# Minibinder design against an Ancylobacter phage tail assembly protein

The target is a phage tail assembly protein from Ancylobacter, possibly a single domain of it.

Target sequence: MSDPVTVELSRPLEHDGKTYSQFTFREPVTGDYAASDLVNGEFNKTLAVLALMAGSSLPVFQKIPMRDFKKISAATQGFLSDLASEI

Starting binder sequence: MSEETMIKVIIFELAIPYILQGGGDAEEAYRLLERIVERHPELADYVDRAIDAAMELKRELEEEEEEEEE

A model of the two together, with the target as the first chain:
């Protein structure tokens, strides 16, 4: 069981009256990938998996600035090592 | 969802750090991508497409940073 990873945004993100300053990512599960199959677009599928790991939503993650996305990608990369070894 | 579909999403997830990150993070992502291609050679073309897409994302990020500095 891997520990969750927290990433702080460079600026607060607002969506539907909520403000987000950080996201905490749990390890992905196969259900996250299954849910992403309903999403169109390769990058959008990636954002959907990440959003589910953070307990958030795709529309919120689509507003994340690329500079913060780069931080998120680096922080969550470690979760993929175990998964990649099984496929 | 098929195993192939899940593997493709994972490939795209690895292509991003391979291109956007530097140093050891990029090297580890590349090694994982190589292992996937060894086990699933039919997906080699998809890996190339995922890397091309990640390169486009990197160019867009770099262009946005340059415009903001001016």
């Amino acid at each position: 069981m891997s520990d969750p990873v927290t990433v702080e945004l460079s600026r607060p993100l607002e969506h539907d009256g909520k403000t987000y300053s950080q996201f905490t990512f749990r390890e992905p599960v196969t259900g996250d990938y299954a849910a992403s199959d309903l999403v169109n677009g390769e990058f959008n599928k990636t954002l959907a998996v990440l959003a589910l790991m953070a307990g958030s939503s795709l529309p919120v993650f689509q507003k994340i600035p690329m500079r913060d996305f780069k931080k998120i990608s680096a922080a969550t990369q470690g979760f993929l090592s175990d998964l990649a070894s099984e496929i | 969802m098929s195993e192939e579909t899940m593997i493709k999403v994972i490939i795209f997830e690895l292509a991003i750090p391979y291109i956007l990150q530097g140093g050891g993070d990029a090297e580890e992502a590349y090694r994982l991508l190589e292992r996937i291609v060894e086990r699933h050679p039919e997906l080699a073309d998809y890996v190339d497409r995922a890397i091309d897409a990640a390169m486009e994302l990197k160019r867009e990020l770099e262009e946005e940073e340059e415009e903001e500095e001016e």

All structures and binding effects described here are computed, not measured.

1. When you put I10W and R39K into the binder, predicted affinity falls sharply. In the starting design, I10 in helix 1 rests against target Y33, L83 and I87, while R39 in helix 2 hydrogen-bonds to the backbone of target S85. The variant has no reliable pose, so its contacts are unknown. Tryptophan may crowd this hydrophobic patch, or lysine may miss the bond. The starting design remains the current lead.

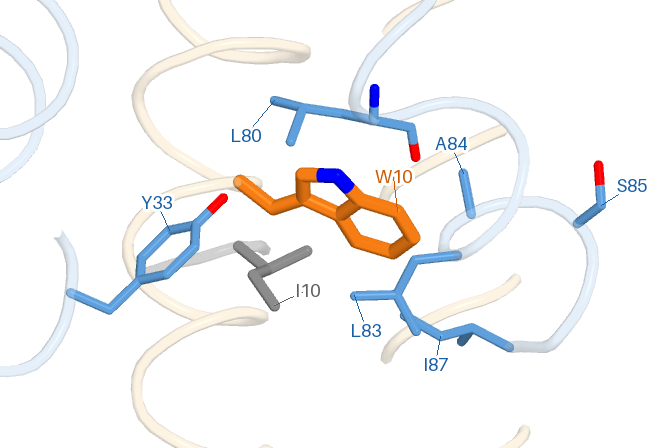
I10W near target Y33, L83 and I87, with the old side chain gray, the new one orange and target residues blue. Throughout, dashed lines are the polar contacts of just the one model drawn; the description keeps to bonds found in a majority of the models.

2. Predicted binding verdict, L20V and I36F in the binder: much worse. In the current lead, L20 meets target F69 and I36 meets target I87. The variant cannot be placed with confidence. Both substitutions stay hydrophobic but change shape, so a gap at one site or crowding at the other is plausible.

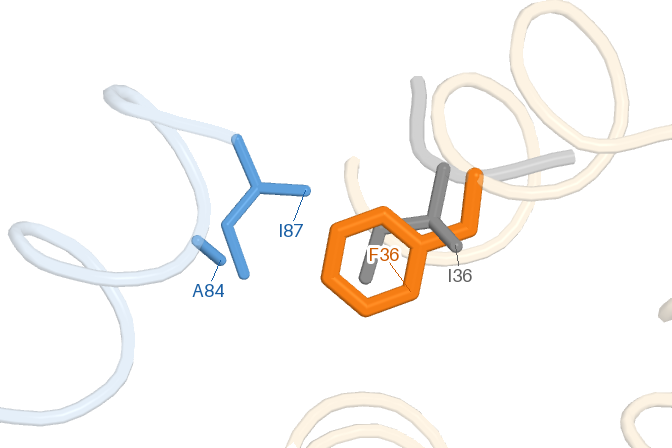
I36F beside target A84 and I87.

3. Against the target, the Q21W and L57F variant is predicted to perform worse than the current lead. Q21, in the loop after helix 1, hydrogen-bonds to the backbone of target K70, and L57 in helix 3 leans on target F43. No dependable pose emerges. Replacing the flexible amide with a rigid ring may cost that bond.

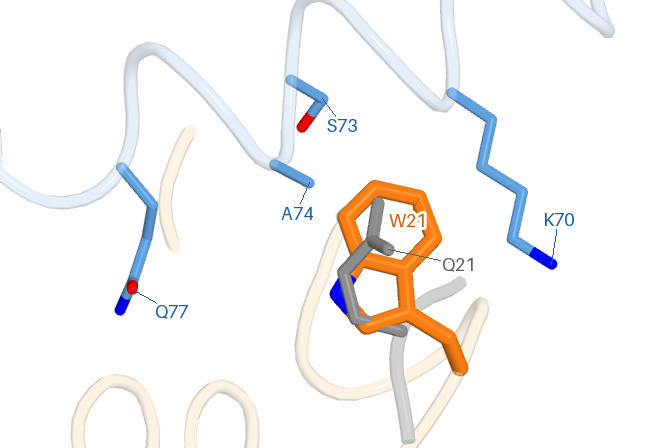
Q21W with target K70, S73, A74 and Q77.

4. Modelled V9A, E28Q and I36M. Verdict: a loss. Before the change, V9 touches target Y33, E28 hydrogen-bonds to target S81, and I36 covers target I87. The new binding mode is uncertain. Less hydrophobic surface, a neutralized acceptor or a more flexible side chain could each contribute.

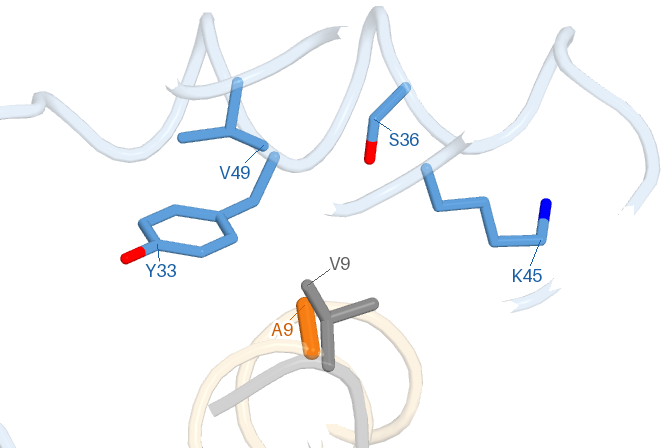
V9A among target Y33, S36, K45 and V49.

5. With I10V and Y46P in the binder, predicted affinity drops steeply, and the pose is unresolved. Valine offers less surface to target Y33, L83 and I87. Proline removes the hydrogen bond from Y46 to target E42 and may also distort helix 3, since its backbone nitrogen cannot donate a helical hydrogen bond.

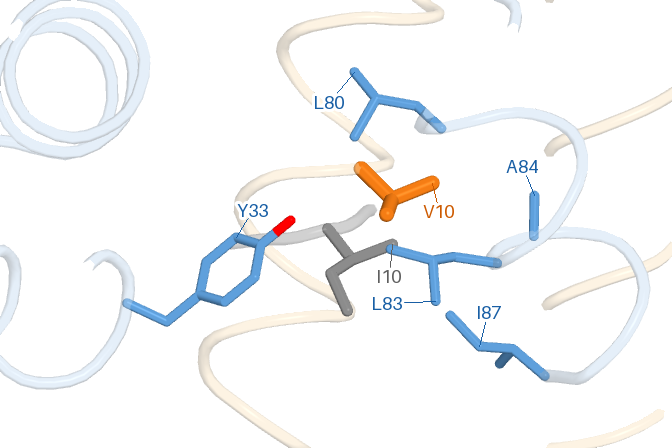
I10V facing target Y33, L83 and I87.

6. Predicted binding verdict for M6F, Q21I and A29Y: far worse. In the current lead, M6 lies on target Y33, Q21 bonds to the backbone of target K70, and A29 only grazes target Q77. Isoleucine cannot make that bond, and the two new rings may not fit, but there is no trustworthy pose to check.

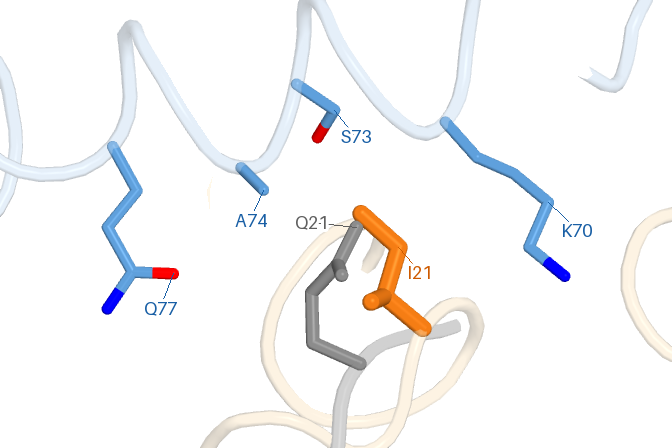
Q21I next to target K70, S73, A74 and Q77.

7. The L57Y and E68W variant is predicted to fall short of the current lead. Both positions are in helix 3, where L57 contacts target F43 and E68 forms a salt bridge with target R67. The variant's placement is unclear. Tryptophan gives up the charge pair, and tyrosine brings a hydroxyl to a nonpolar contact.

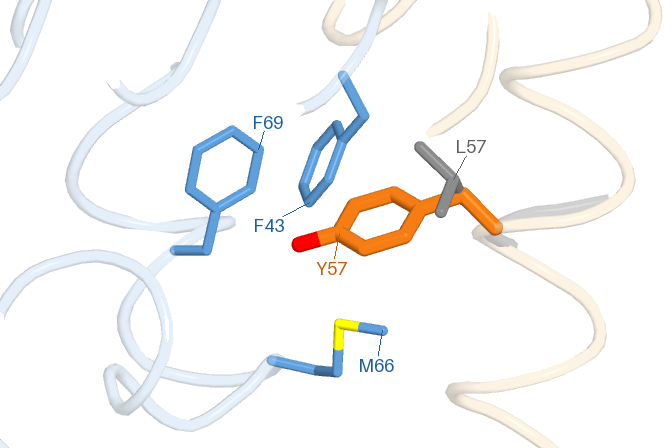
L57Y near target F43, M66 and F69.

8. Modelled F12L and Y46F. Verdict: a large loss. F12 in helix 1 sits against target E42 and F43, and Y46 hydrogen-bonds to the same glutamate. Phenylalanine lacks the hydroxyl for that bond, but with no reliable pose the loss cannot be assigned to either substitution.

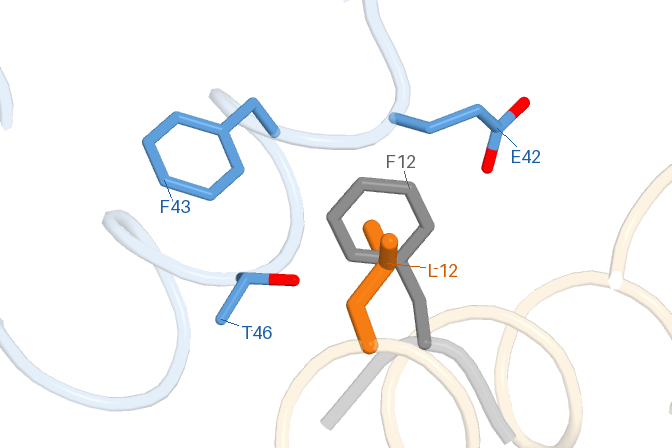
F12L beside target E42, F43 and T46.

9. Putting M1S and F12L into the binder lowers predicted affinity sharply. M1, at the N-terminus, covers target Y33 and A34, and serine would cover less. Again no convincing complex forms. F12L appears in both this round and the previous one, but its own effect is not isolated.

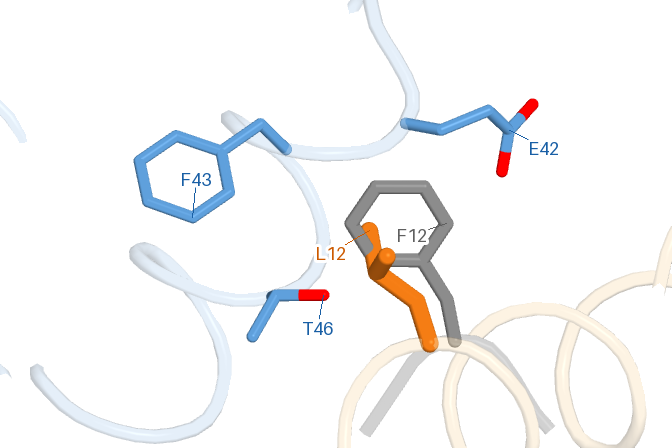
F12L with target E42, F43 and T46.

10. Predicted binding verdict, E13M and E28L: worsened. E13 hydrogen-bonds to target Y33, whereas M13 gives up that bond and settles among target T46, V49, L50 and L80. L28 trades the hydrogen bond to target S81 for contact with target Q77. The added hydrophobic packing apparently does not make up for what the glutamates provided.

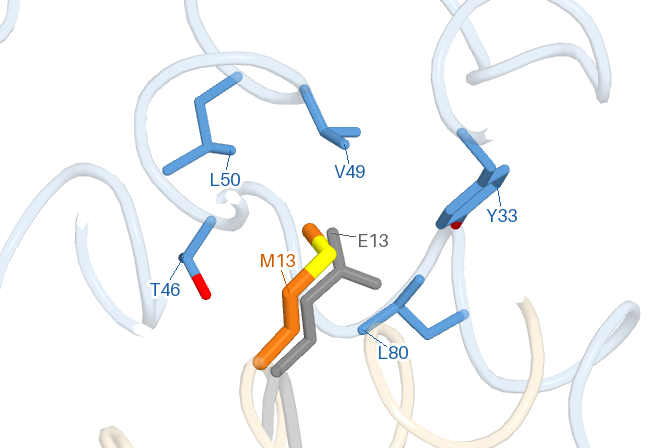
E13M among target Y33, T46, V49, L50 and L80.

11. The V9M and L32V variant is predicted to perform far worse than the current lead. V9 abuts target Y33, and L32 in helix 2 spans target S81 and A84. The variant's contacts cannot be read reliably. Methionine may need more room than is available, and valine is both shorter and less helix-friendly than leucine.

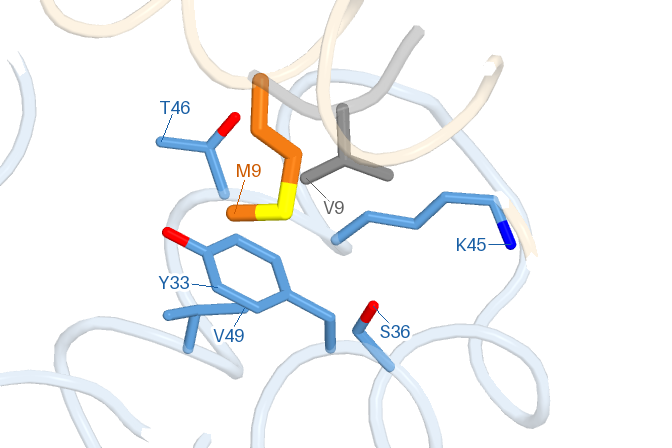
V9M near target Y33, K45, T46 and V49.

12. Modelled S2T, F12L and P17N. Verdict: a large gain. P17 only rests on target Q77, but N17 hydrogen-bonds to it and to both the side chain and backbone of target S73. Removing a proline may also regularize helix 1. T2 takes over target Y33 and A34 from M1, and L12 keeps the contacts with target E42 and F43, so leucine is acceptable in this setting. Binder T5 gains a hydrogen bond to target D37, while binder E13 loses its bond to target Y33. The asparagine's network is an appealing explanation, though untested alone. All three substitutions carry forward as the current lead.

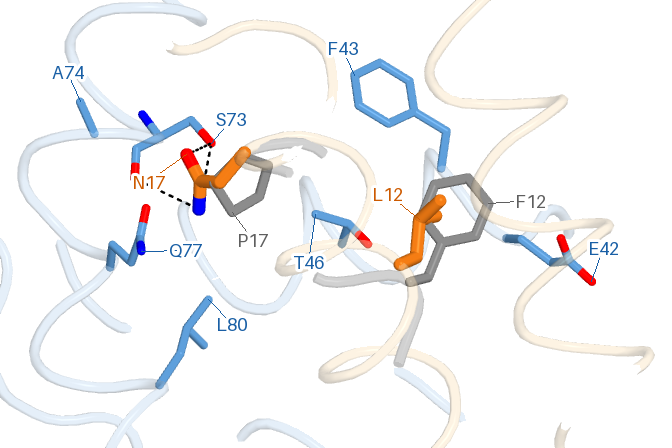
P17N and F12L with target E42, F43, S73 and Q77.

13. When you put E13D and E68S into the binder, predicted affinity holds. D13 hydrogen-bonds to target T46, which E13 only touches, and S68 replaces the salt bridge to target R67 with a hydrogen bond. Binder N17 loses its bonds to target Q77 and the S73 backbone. Gains and losses may cancel, and the current lead stands.

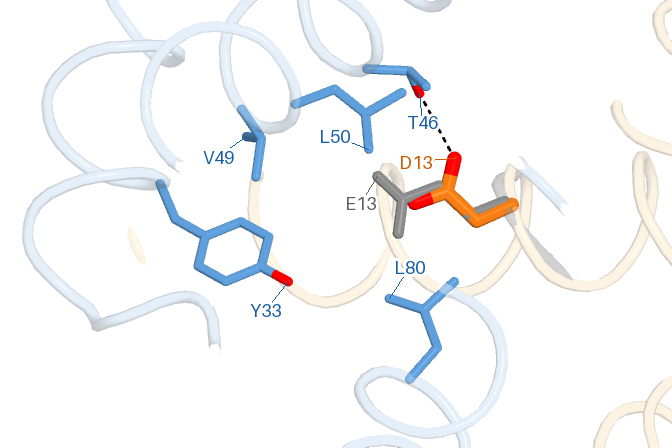
E13D near target Y33, T46 and L80.

14. Predicted binding verdict, E28D and I36V: much worse. V36 still meets target I87, but D28 has no stable contact, probably because aspartate is too short to reach target S81. In helix 1, binder T5 loses its bond to target D37 and binder E13 regains its bond to target Y33, suggesting that the binder shifts.

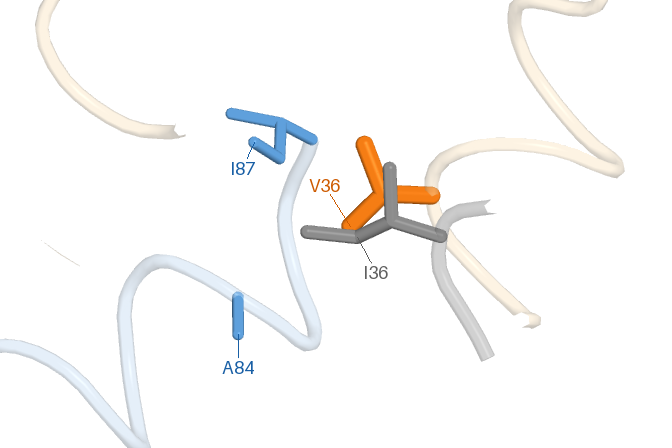
I36V beside target A84 and I87.

15. The V9D and E28T variant is predicted to do far worse than the current lead, and its pose is uncertain. V9 by now nestles among target Y33, K45 and T46, where burying a carboxylate could be costly despite the lysine. Threonine probably lacks the reach of E28 toward target S81.

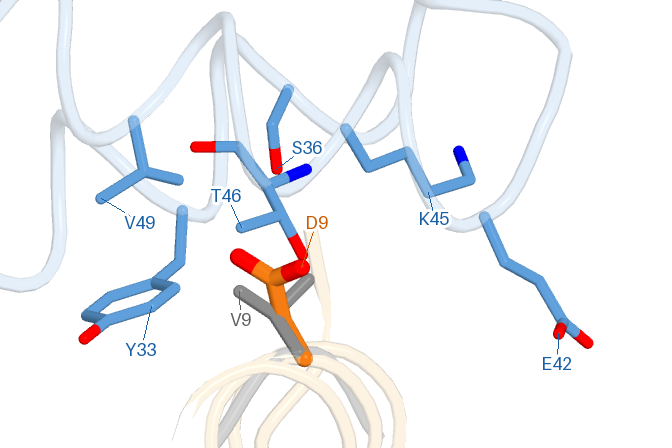
V9D, laid onto the earlier design's pose, with target Y33, K45 and T46.

16. Modelled E28P and L57F. Verdict: a large loss. F57 keeps the leucine's contacts with target F43 and M66. P28 loses the bond to target S81, merely brushes target Q77, and may disturb helix 2. Binder N17 also loses its bonds to target Q77 and the S73 backbone, and binder Q21 its bond to the target K70 backbone.

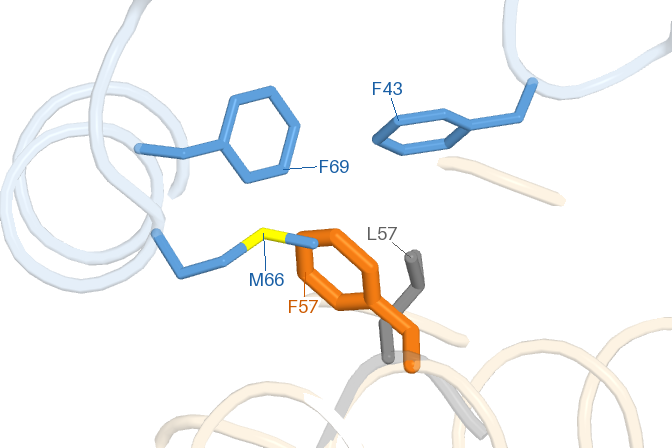
L57F against target F43, M66 and F69.

17. With D25I and E68D in the binder, predicted affinity rises. At the start of helix 2, position 25 bonds to target Q77 through its backbone, so the bond survives while isoleucine adds contact with target A74. D68 preserves the salt bridge to target R67. The extra nonpolar contact plausibly helps, though the two effects are not separated. Both substitutions join the current lead.

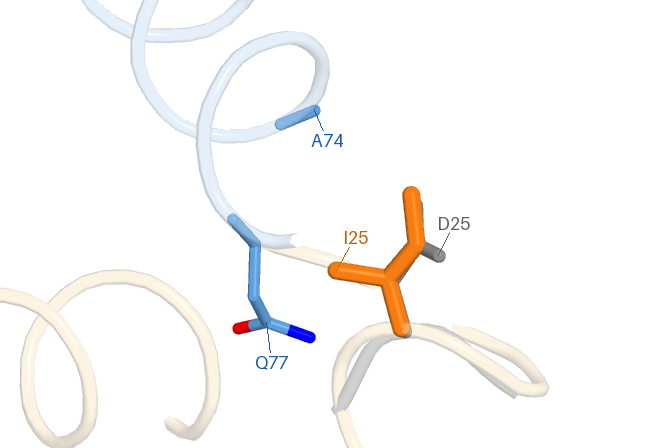
D25I with target A74 and Q77.

18. Predicted binding verdict, E3R and E65L: improved. Neither glutamate has a lasting target contact, nor does R3, and L65 only skims target R67. Binder L14 picks up target Q77. These contacts do little to explain the gain, which might reflect reduced negative charge on a very acidic binder. Both substitutions are kept.

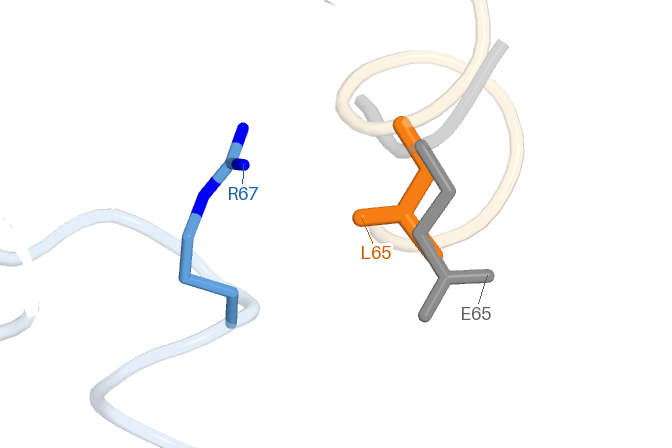
E65L near target R67.

19. The I10T and L43E variant is predicted to perform on par with the current lead. T10 keeps target I87 but lets go of target L83 and A84, and binder position 43 has no stable target contact either way. Binder L14 and I36 pick up target L80 and A84 respectively, perhaps compensating, while binder Y46 loses its bond to target E42. Neither substitution is kept.

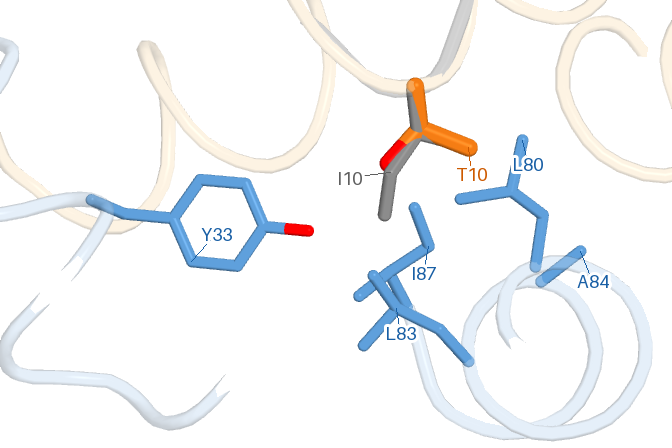
I10T facing target L83, A84 and I87.

The best design overall comes from round 18 and carries S2T, E3R, F12L, P17N, D25I, E65L and E68D. It is predicted to bind far better than the starting design, with a confidently modelled interface.

Final binder sequence: MTRETMIKVIILELAINYILQGGGIAEEAYRLLERIVERHPELADYVDRAIDAAMELKRELEEELEEDEE

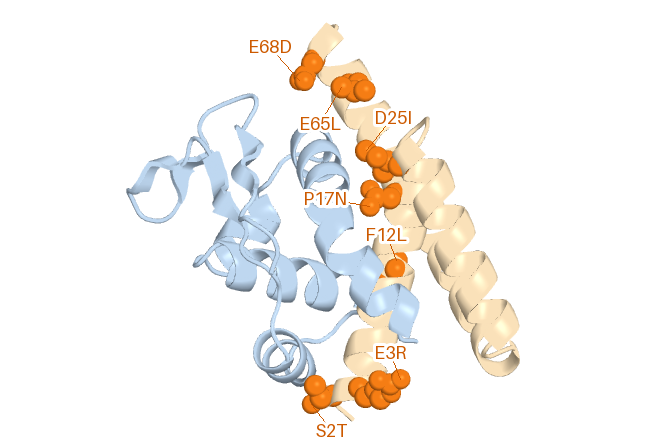
The final complex, with the target pale blue, the binder pale orange and side chains that differ from the start as orange spheres.

The predictions favor moderately sized, mostly aliphatic side chains over the target's hydrophobic patches. Binder M6 and V9 cover target Y33, and binder L12, I16 and L57 surround target F43. Binder I7, I10, L32 and I36 cover the stretch from target S81 to I87, and binder I25 adds target A74.

They also favor polar groups with the right reach: binder N17 for target S73 and Q77, binder Q21 for the target K70 backbone, binder T5 for target D37, and binder E28 for target S81. Acidic binder residues 64 and 68 pair with target R67, and D68 also reaches target R11. There appears to be some latitude for aspartate at binder position 13, serine at 68 and threonine at 10.

The predictions disfavor replacing binder E28 or V9, introducing proline into helices, and adding large aromatic rings at binder positions 10, 21, 36 or 57. Every such variant fares worse, but each carries more than one substitution, so these are trends and not single-residue rules.